# Design review of a minibinder against a Streptosporangiales phospholipase

The target was a phospholipase from Streptosporangiales.

Target sequence: MTEPATDASGPGTVVMELGPDVGALVLYTPADLDGAEIEISNDDHPGGQRTHSRVRPRHLPGATSYAAVYPGLPAGRYTIWRDRGTPAATVAVAGGRVTSCRWPE

Starting binder sequence: GKIINKLFQSKDGDVYFIVDLEIEGDKVRVSANLFDDEHEFNYLAELDGDKLTILKGDITEDNVEEYKDNIKFLVKKVKEVVKLYR

Co-folded model of the target and the binder:
Amino acid sequence: MTEPATDASGPGTVVMELGPDVGALVLYTPADLDGAEIEISNDDHPGGQRTHSRVRPRHLPGATSYAAVYPGLPAGRYTIWRDRGTPAATVAVAGGRVTSCRWPE
Amino acid sequence: GKIINKLFQSKDGDVYFIVDLEIEGDKVRVSANLFDDEHEFNYLAELDGDKLTILKGDITEDNVEEYKDNIKFLVKKVKEVVKLYR
Repeated sequence: MTEPATDASGPGTVVMELGPDVGALVLYTPADLDGAEIEISNDDHPGGQRTHSRVRPRHLPGATSYAAVYPGLPAGRYTIWRDRGTPAATVAVAGGRVTSCRWPE
Repeated sequence: GKIINKLFQSKDGDVYFIVDLEIEGDKVRVSANLFDDEHEFNYLAELDGDKLTILKGDITEDNVEEYKDNIKFLVKKVKEVVKLYR
């Protein structure tokens, strides 16, 4: 099954496919977290498998940032974990879109 | 320049791109994250017409040939997006 599309006739994004809405999360961090594995979990399935990504340099126009990037996320609310039992933040991931947020200080 | 972000997926569903685009006249700066089963790359490039020049990141002279099809797909998708914003 292909991933759902990004946008439908809205402002500037493209609907790719009907089905579970799928988006992506870019979690920006301070540079001192470069190389860290950061887990997230879907709030609709809190006991389910967590998804992890490693913080890496992300080279943007104008500046290099550091981010953990999670592609292919079902739309929904996610908890970002500081460690196995400590939540750091929550974020809503919209289908067909890239959601960005910052690691809480 | 205006920054545009997009998510692209291959028809097979095996490969994702997350891109940030900055359009500056006839040139486009492209930050691309590529994901496949085994790899995650980020690189910064500049697109001028059909010519993509890698500026920095995980794609280099040592591996660019290995990823030429992914880069070709990216260039095609970026050009489609840019048409909507010009």

All structures and effects on binding described here were computed, and none has been tested by experiment.

## Trial 1: Position 42

The first mutation changed binder asparagine 42 to aspartate. On strand 4, Asn42 had rested against target Arg58 and hydrogen-bonded to the backbone of His59. Predicted binding was weaker, so the starting sequence remained the working design. The variant could not be placed reliably on the target. Aspartate's side chain cannot donate a hydrogen bond, which may have outweighed any attraction to Arg58.

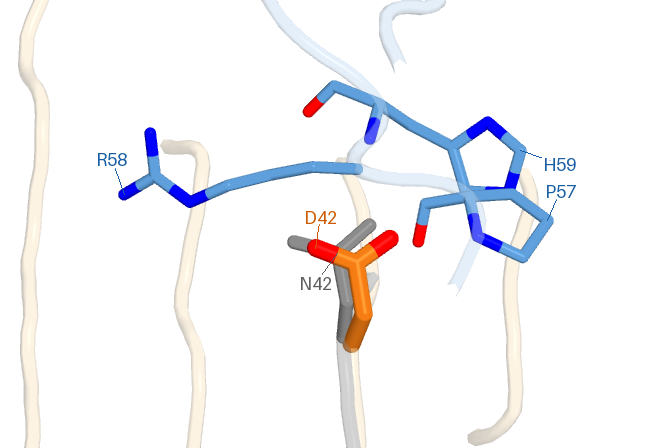
Asparagine 42 to aspartate, overlaid on the earlier pose, with the old side chain gray, the new one orange and target Pro57, Arg58 and His59 blue. Each close-up shows one of several predicted models, with close polar atoms joined by dashes; some don't hold up in repeat predictions, and the text doesn't count them.

## Trial 2: Position 10

On binder strand 1, serine 10 to valine replaced a residue with no consistent target contact. This was predicted to boost binding greatly, and the variant became the working design.

Val10 only grazed target Leu18, but the binder shifted. Its Gln9 gained hydrogen bonds to the backbones of target Gly23 and Gly72, and its Leu7 moved from target Gly23 and Ala24 to Val98, which binder Ile18 left. Valine favors strands and may have steadied this one in a better position.

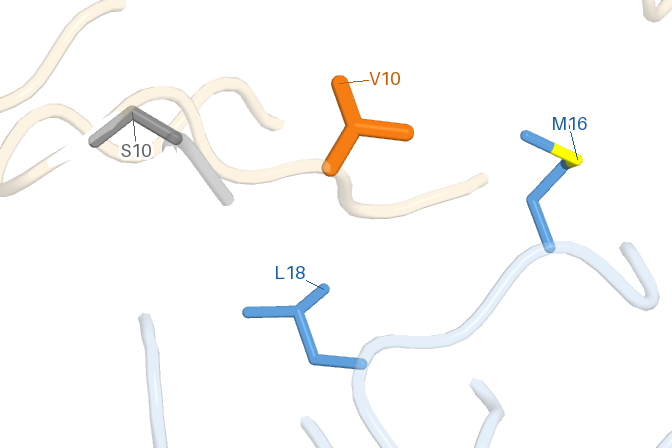
Serine 10 to valine near target Met16 and Leu18, with the old binder overlaid on the new pose.

## Trial 3: Positions 11 and 44

Lysine 11 to glutamate was combined with leucine 44 to lysine. Binder Lys11 had touched target Leu18, while Leu44, on strand 4, had covered target His59, Leu60 and Pro61. The pair was predicted to be very harmful and was dropped. No dependable binding arrangement emerged. The charge reversal, the loss of a hydrophobic contact or both could have been responsible.

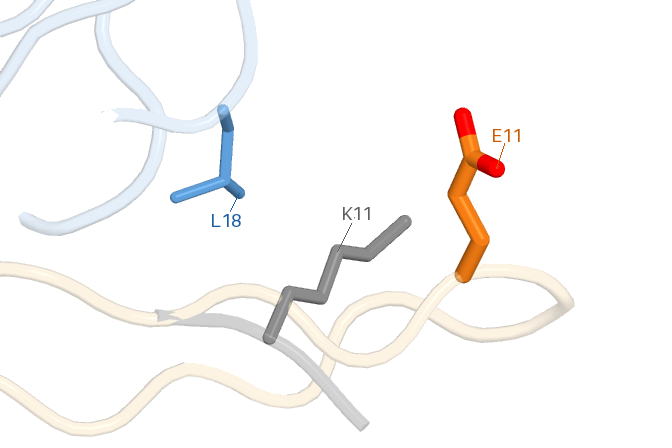
Lysine 11 to glutamate beside target Leu18, with the variant overlaid on the earlier pose.

## Trial 4: Position 29

Arginine 29 to proline altered a binder strand 3 residue that lay against target Pro61. Predicted binding was much weaker, and arginine stayed. Pro29 still met Pro61, but the binder moved: its Gln9 lost its hydrogen bonds to the target backbone, its Leu7 traded target Val98 for Leu18, and its Asn5 reached Val98. Lacking a backbone NH, proline probably distorted the sheet.

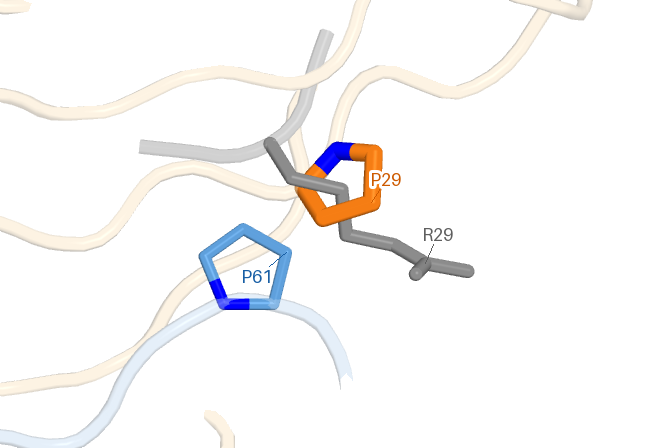
Arginine 29 to proline beside target Pro61.

## Trial 5: Positions 7 and 18

This trial paired leucine 7 to tyrosine with isoleucine 18 to methionine. Binder Leu7 had contacted target Val98, and Ile18, on strand 2, had met target Ala24, Val69 and Pro71. Together the mutations were predicted to diminish binding sharply, and neither was kept. The modeled placement was uncertain. The longer side chains may have crowded this nonpolar patch, though their effects could not be separated.

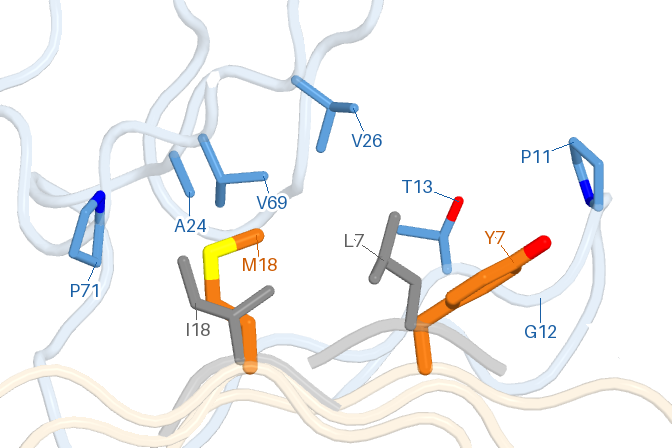
Leucine 7 to tyrosine and isoleucine 18 to methionine, with target residues including Ala24, Val69 and Pro71.

## Trial 6: Position 18

Isoleucine 18 to valine shortened the binder side chain facing target Ala24, Val69 and Pro71. The change was predicted to be neutral and was not adopted. Val18 kept Val69 and reached target Val98 in place of Ala24 and Pro71, suggesting that a smaller branched residue could find comparable hydrophobic contact.

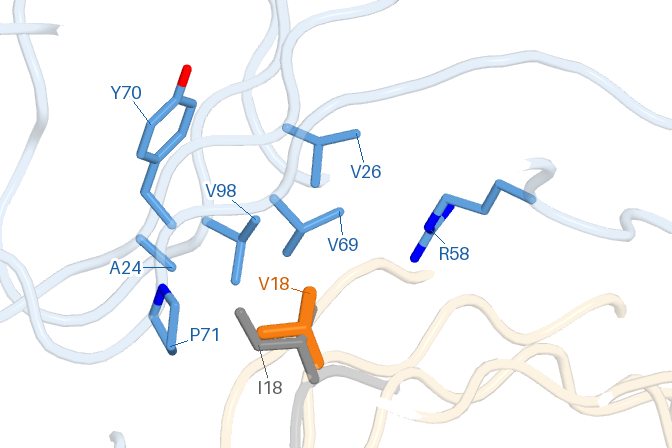
Isoleucine 18 to valine among target residues including Ala24, Val69, Pro71 and Val98.

## Trial 7: Positions 7 and 44

Leucine 7 to methionine came with leucine 44 to tryptophan. The first binder leucine had touched target Val98, and the second His59, Leu60 and Pro61. Predicted binding was far weaker, leaving the working design unchanged. Met7 retained Val98, whereas Trp44 kept His59 and Pro61 but lost Leu60. The bulky ring may have fitted poorly, although neither mutation was tested alone.

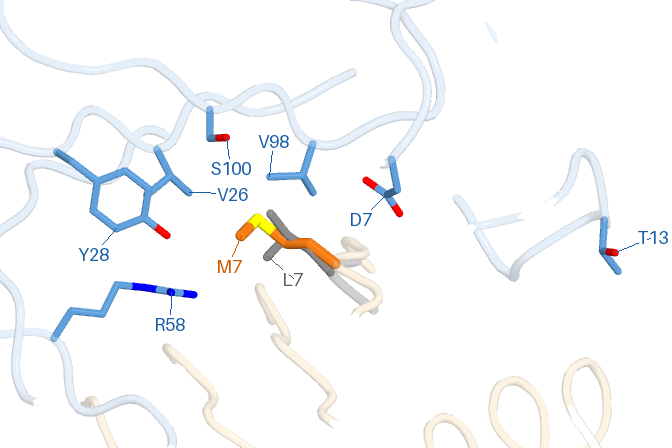
Leucine 7 to methionine, with target residues including Val26, Tyr28 and Val98.

## Trial 8: Positions 18 and 42

Isoleucine 18 to valine returned alongside asparagine 42 to tyrosine. Binder Ile18 had met target Ala24, Val69 and Pro71, and Asn42 had engaged target Arg58 and the His59 backbone. The combination was predicted to be harmless but offered no gain, and was set aside.

Val18 touched Val69 and Pro71. Tyr42 spread across target Arg56, Arg58 and His59 and preserved the backbone hydrogen bond, consistent with a donor being useful here. Binder Asn33 reached Val69 and binder Asp58 formed a salt bridge with Arg56, while binder Leu44 lost target Pro61. Gains and losses may have canceled.

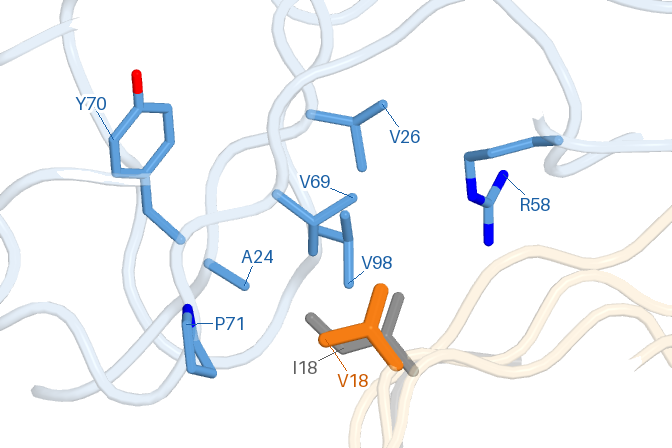
Isoleucine 18 to valine, with target residues including Ala24, Val69 and Pro71.

## Trial 9: Position 22

On binder strand 2, glutamate 22 to phenylalanine replaced a neighbor of target Pro61. Predicted binding was about the same, so glutamate remained. Phe22 covered target Leu60 as well as Pro61, and binder Asn33 gained target Val69, but binder Ser31 lost Leu60. The ring may partly have exchanged one contact for another.

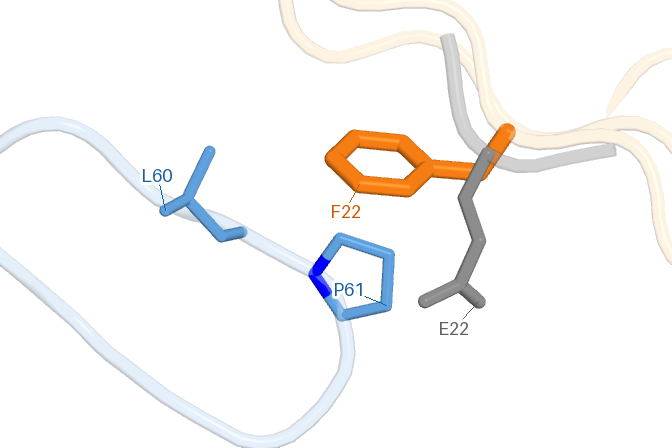
Glutamate 22 to phenylalanine beside target Leu60 and Pro61.

## Trial 10: Positions 7 and 35

Leucine 7 to methionine was joined by phenylalanine 35 to glutamine. Binder Leu7 had rested on target Val98, and Phe35, on strand 3, on target Val69 and Pro71. The pair was predicted to be neutral and was not carried forward.

Met7 kept Val98, while Gln35 touched Pro71 and hydrogen-bonded to the Val69 backbone. Binder Asp20 and Asn33 lost their polar links to target Arg58, Asn33 gained Val69, and binder Asn42 switched its hydrogen bond from the backbone of target His59 to that of Pro57. These exchanges may have balanced out.

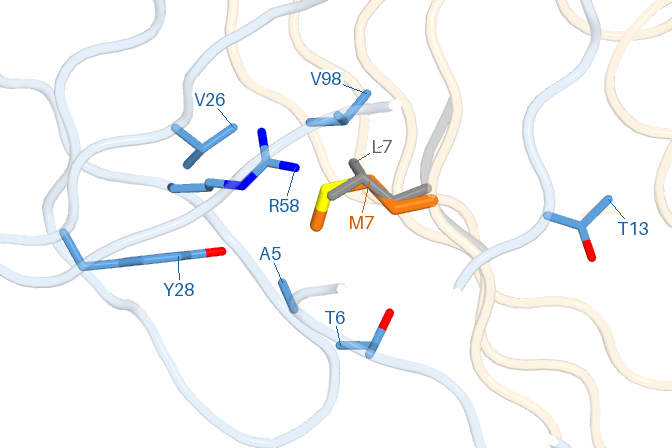
Leucine 7 to methionine, with target residues including Thr13, Arg58 and Val98.

## Trial 11: Position 7

Leucine 7 to tryptophan enlarged the binder residue lying against target Val98. It was predicted to be strongly deleterious, and leucine stayed. Trp7 nevertheless touched target Asp7, Gly12, Thr13 and Val98 and made backbone-to-backbone hydrogen bonds with Gly12 and Val14, while binder Ile18 gained Val98. These contacts did not explain the loss, though the tyrosine variant also hinted that large rings fit poorly here.

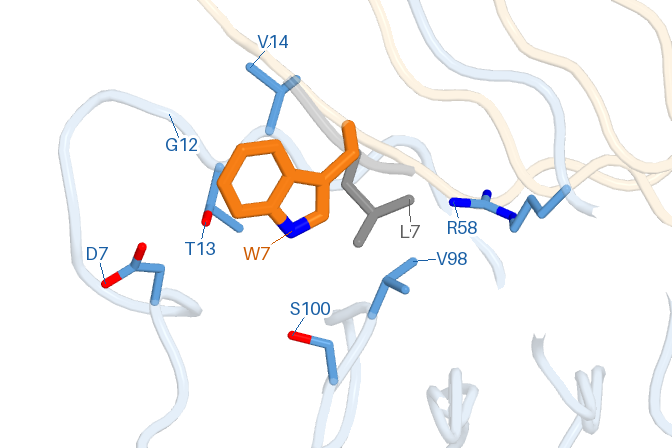
Leucine 7 to tryptophan, with target residues including Asp7, Gly12, Thr13, Val14 and Val98.

## Trial 12: Position 35

Phenylalanine 35 to glutamine was tried alone, removing the binder ring that met target Val69 and Pro71. Predicted binding was stronger, and Gln35 entered the working design.

Gln35 kept Pro71 and hydrogen-bonded to the Val69 backbone, probably satisfying a polar group that phenylalanine could not. Binder Ile18 gained target Val98, binder Asn33 exchanged its hydrogen bond to target Arg58 for contact with Val69, and binder Asn42 again switched from target His59 to Pro57. By comparison, Met7 appeared to have offset this benefit in trial 10.

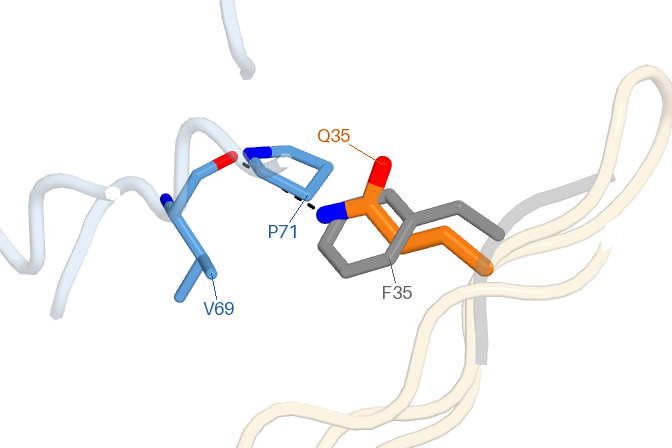
Phenylalanine 35 to glutamine beside target Val69 and Pro71.

## Trial 13: Position 22

Glutamate 22 to phenylalanine was repeated in the new working design, where Glu22 still touched target Pro61. Predicted binding was essentially unchanged, and the mutation was left out. Phe22 added target Leu60, but binder Asp20 and Ser31 both lost it, again suggesting that contact was merely redistributed.

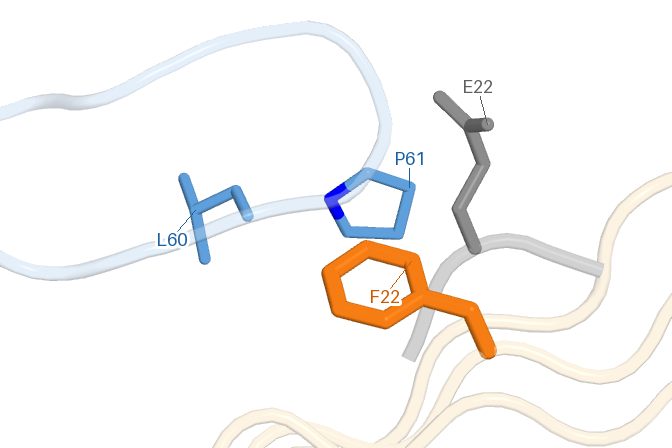
Glutamate 22 to phenylalanine with target Leu60 and Pro61.

## Trial 14: Positions 7 and 59

Leucine 7 to methionine was paired with isoleucine 59 to phenylalanine. Binder Leu7 had touched target Val98, while Ile59, in a binder loop, had no lasting target contact. The mutations were predicted to be neutral together, and neither was retained. Met7 held Val98 and Phe59 found no steady partner, consistent with a largely unaltered interface.

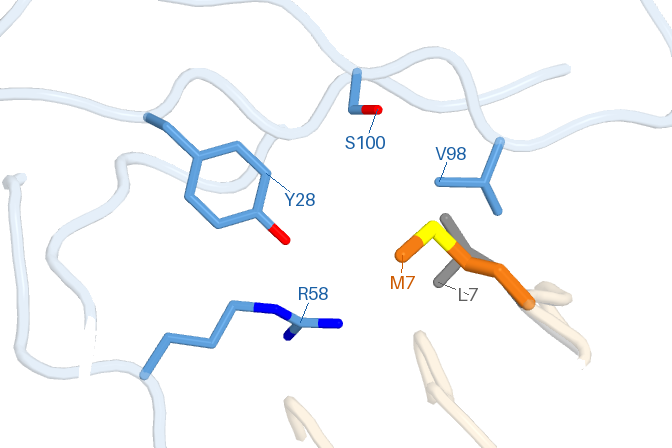
Leucine 7 to methionine near target Tyr28, Arg58, Val98 and Ser100.

## Trial 15: Position 20

Aspartate 20 to lysine reversed a charge on binder strand 2. Asp20 had lain against target Leu60 and, in the starting design, had also formed a salt bridge with Arg58. The reversal was predicted to diminish binding severely and was discarded. No reliable complex was obtained, but repulsion from Arg58 was a plausible cause.

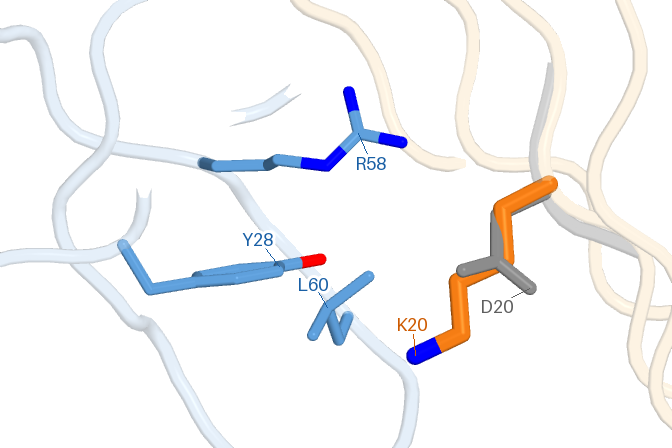
Aspartate 20 to lysine, overlaid on the earlier pose near target Tyr28, Arg58 and Leu60.

## Trial 16: Positions 22 and 32

Glutamate 22 to phenylalanine was combined with alanine 32 to valine. Binder Glu22 had touched target Pro61, while Ala32, on strand 3, had no regular target partner. The pair was predicted to be beneficial, and both joined the working design.

Phe22 covered target Leu60 and Pro61, and Val32 made no consistent target contact. Binder Ser31 lost Leu60, and binder Gln35 and Asn42 lost their hydrogen bonds to the target backbone. Since Phe22 alone had been neutral, Val32 seemed to matter, perhaps by firming the sheet, either independently or together with the ring.

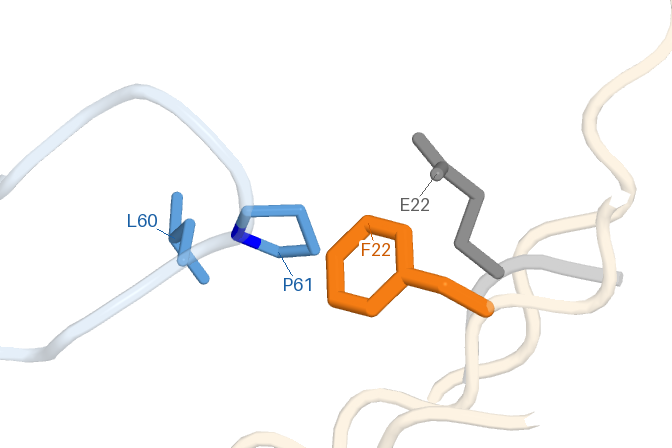
Glutamate 22 to phenylalanine next to target Leu60 and Pro61.

## Trial 17: Positions 44 and 84

Leucine 44 to threonine accompanied leucine 84 to arginine. Binder Leu44 had spanned target His59, Leu60 and Pro61, while Leu84, on the binder's helix, had no stable target contact. Predicted binding was weaker, so both leucines stayed. Thr44 reached only His59, and Arg84 formed a salt bridge with target Glu3. Lost hydrophobic coverage may have outweighed that bridge, although Arg84 could have carried its own cost.

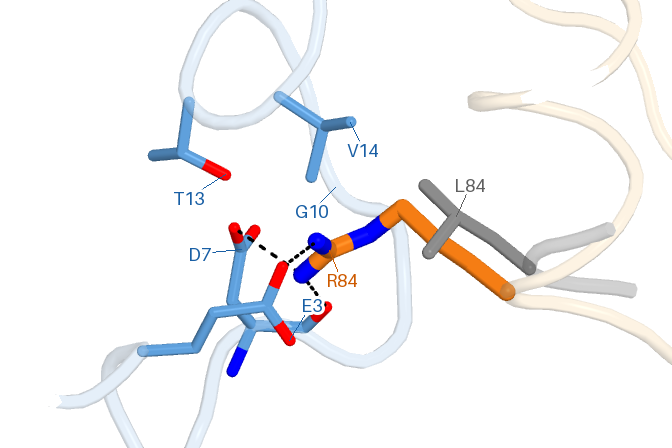
Leucine 84 to arginine, with target residues including Glu3, Asp7 and Val14.

## Trial 18: Position 40

On binder strand 4, glutamate 40 to arginine replaced a residue that leaned on target Arg56 and formed a salt bridge with it. The mutation was predicted to be harmful and was not kept. Arg40 held Arg56 only through a backbone hydrogen bond. Binder Asn33 and Asn42 re-engaged target Arg58, and Asn42 the His59 backbone, but this apparently did not compensate for placing like charges together.

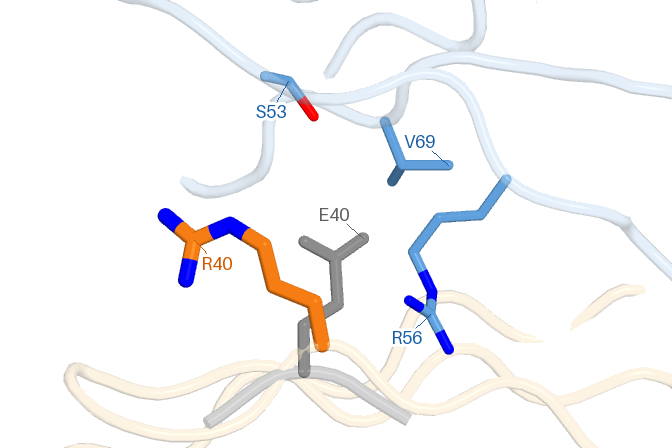
Glutamate 40 to arginine near target Ser53, Arg56 and Val69.

## The final design and what the target favors

The best design came from trial 16 and carried serine 10 to valine, glutamate 22 to phenylalanine, alanine 32 to valine and phenylalanine 35 to glutamine. Its predicted binding was far stronger than that of the starting sequence, and its interface was modeled with confidence.

Final binder sequence: GKIINKLFQVKDGDVYFIVDLFIEGDKVRVSVNLQDDEHEFNYLAELDGDKLTILKGDITEDNVEEYKDNIKFLVKKVKEVVKLYR

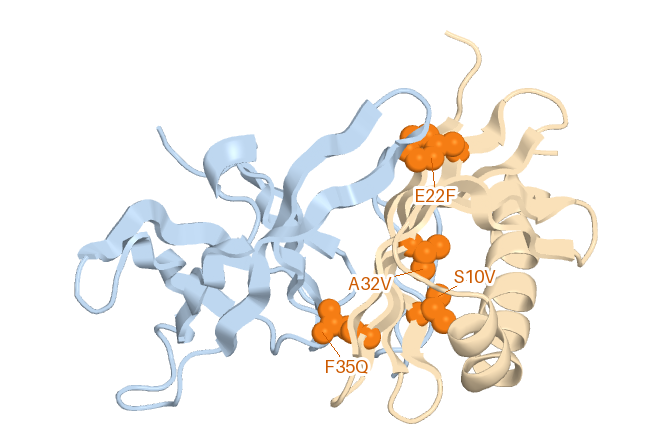
The final complex, with the target pale blue, the binder pale orange and side chains that differ from the start shown as orange spheres.

The predictions favored moderately sized hydrophobic binder residues: leucine at 7 against target Val98, isoleucine or valine at 18 against Val69, and leucine at 44 across His59, Leu60 and Pro61. Acidic residues at binder positions 20 and 40 suited target Arg58 and Arg56. Glutamine was preferred at 35, beside target Pro71, and position 42 accepted the hydrogen-bond donors asparagine and tyrosine. Valine at 10 gave the largest predicted gain, with binder Gln9 bonding to the target backbone, while phenylalanine at 22 helped only alongside valine at 32.

The predictions argued against positive charge at binder positions 20 and 40, aspartate at 42, proline at 29 and tryptophan at 7. Tyrosine at 7, glutamate at 11 and replacements for Leu44 also looked unfavorable, although that evidence came only from paired mutations.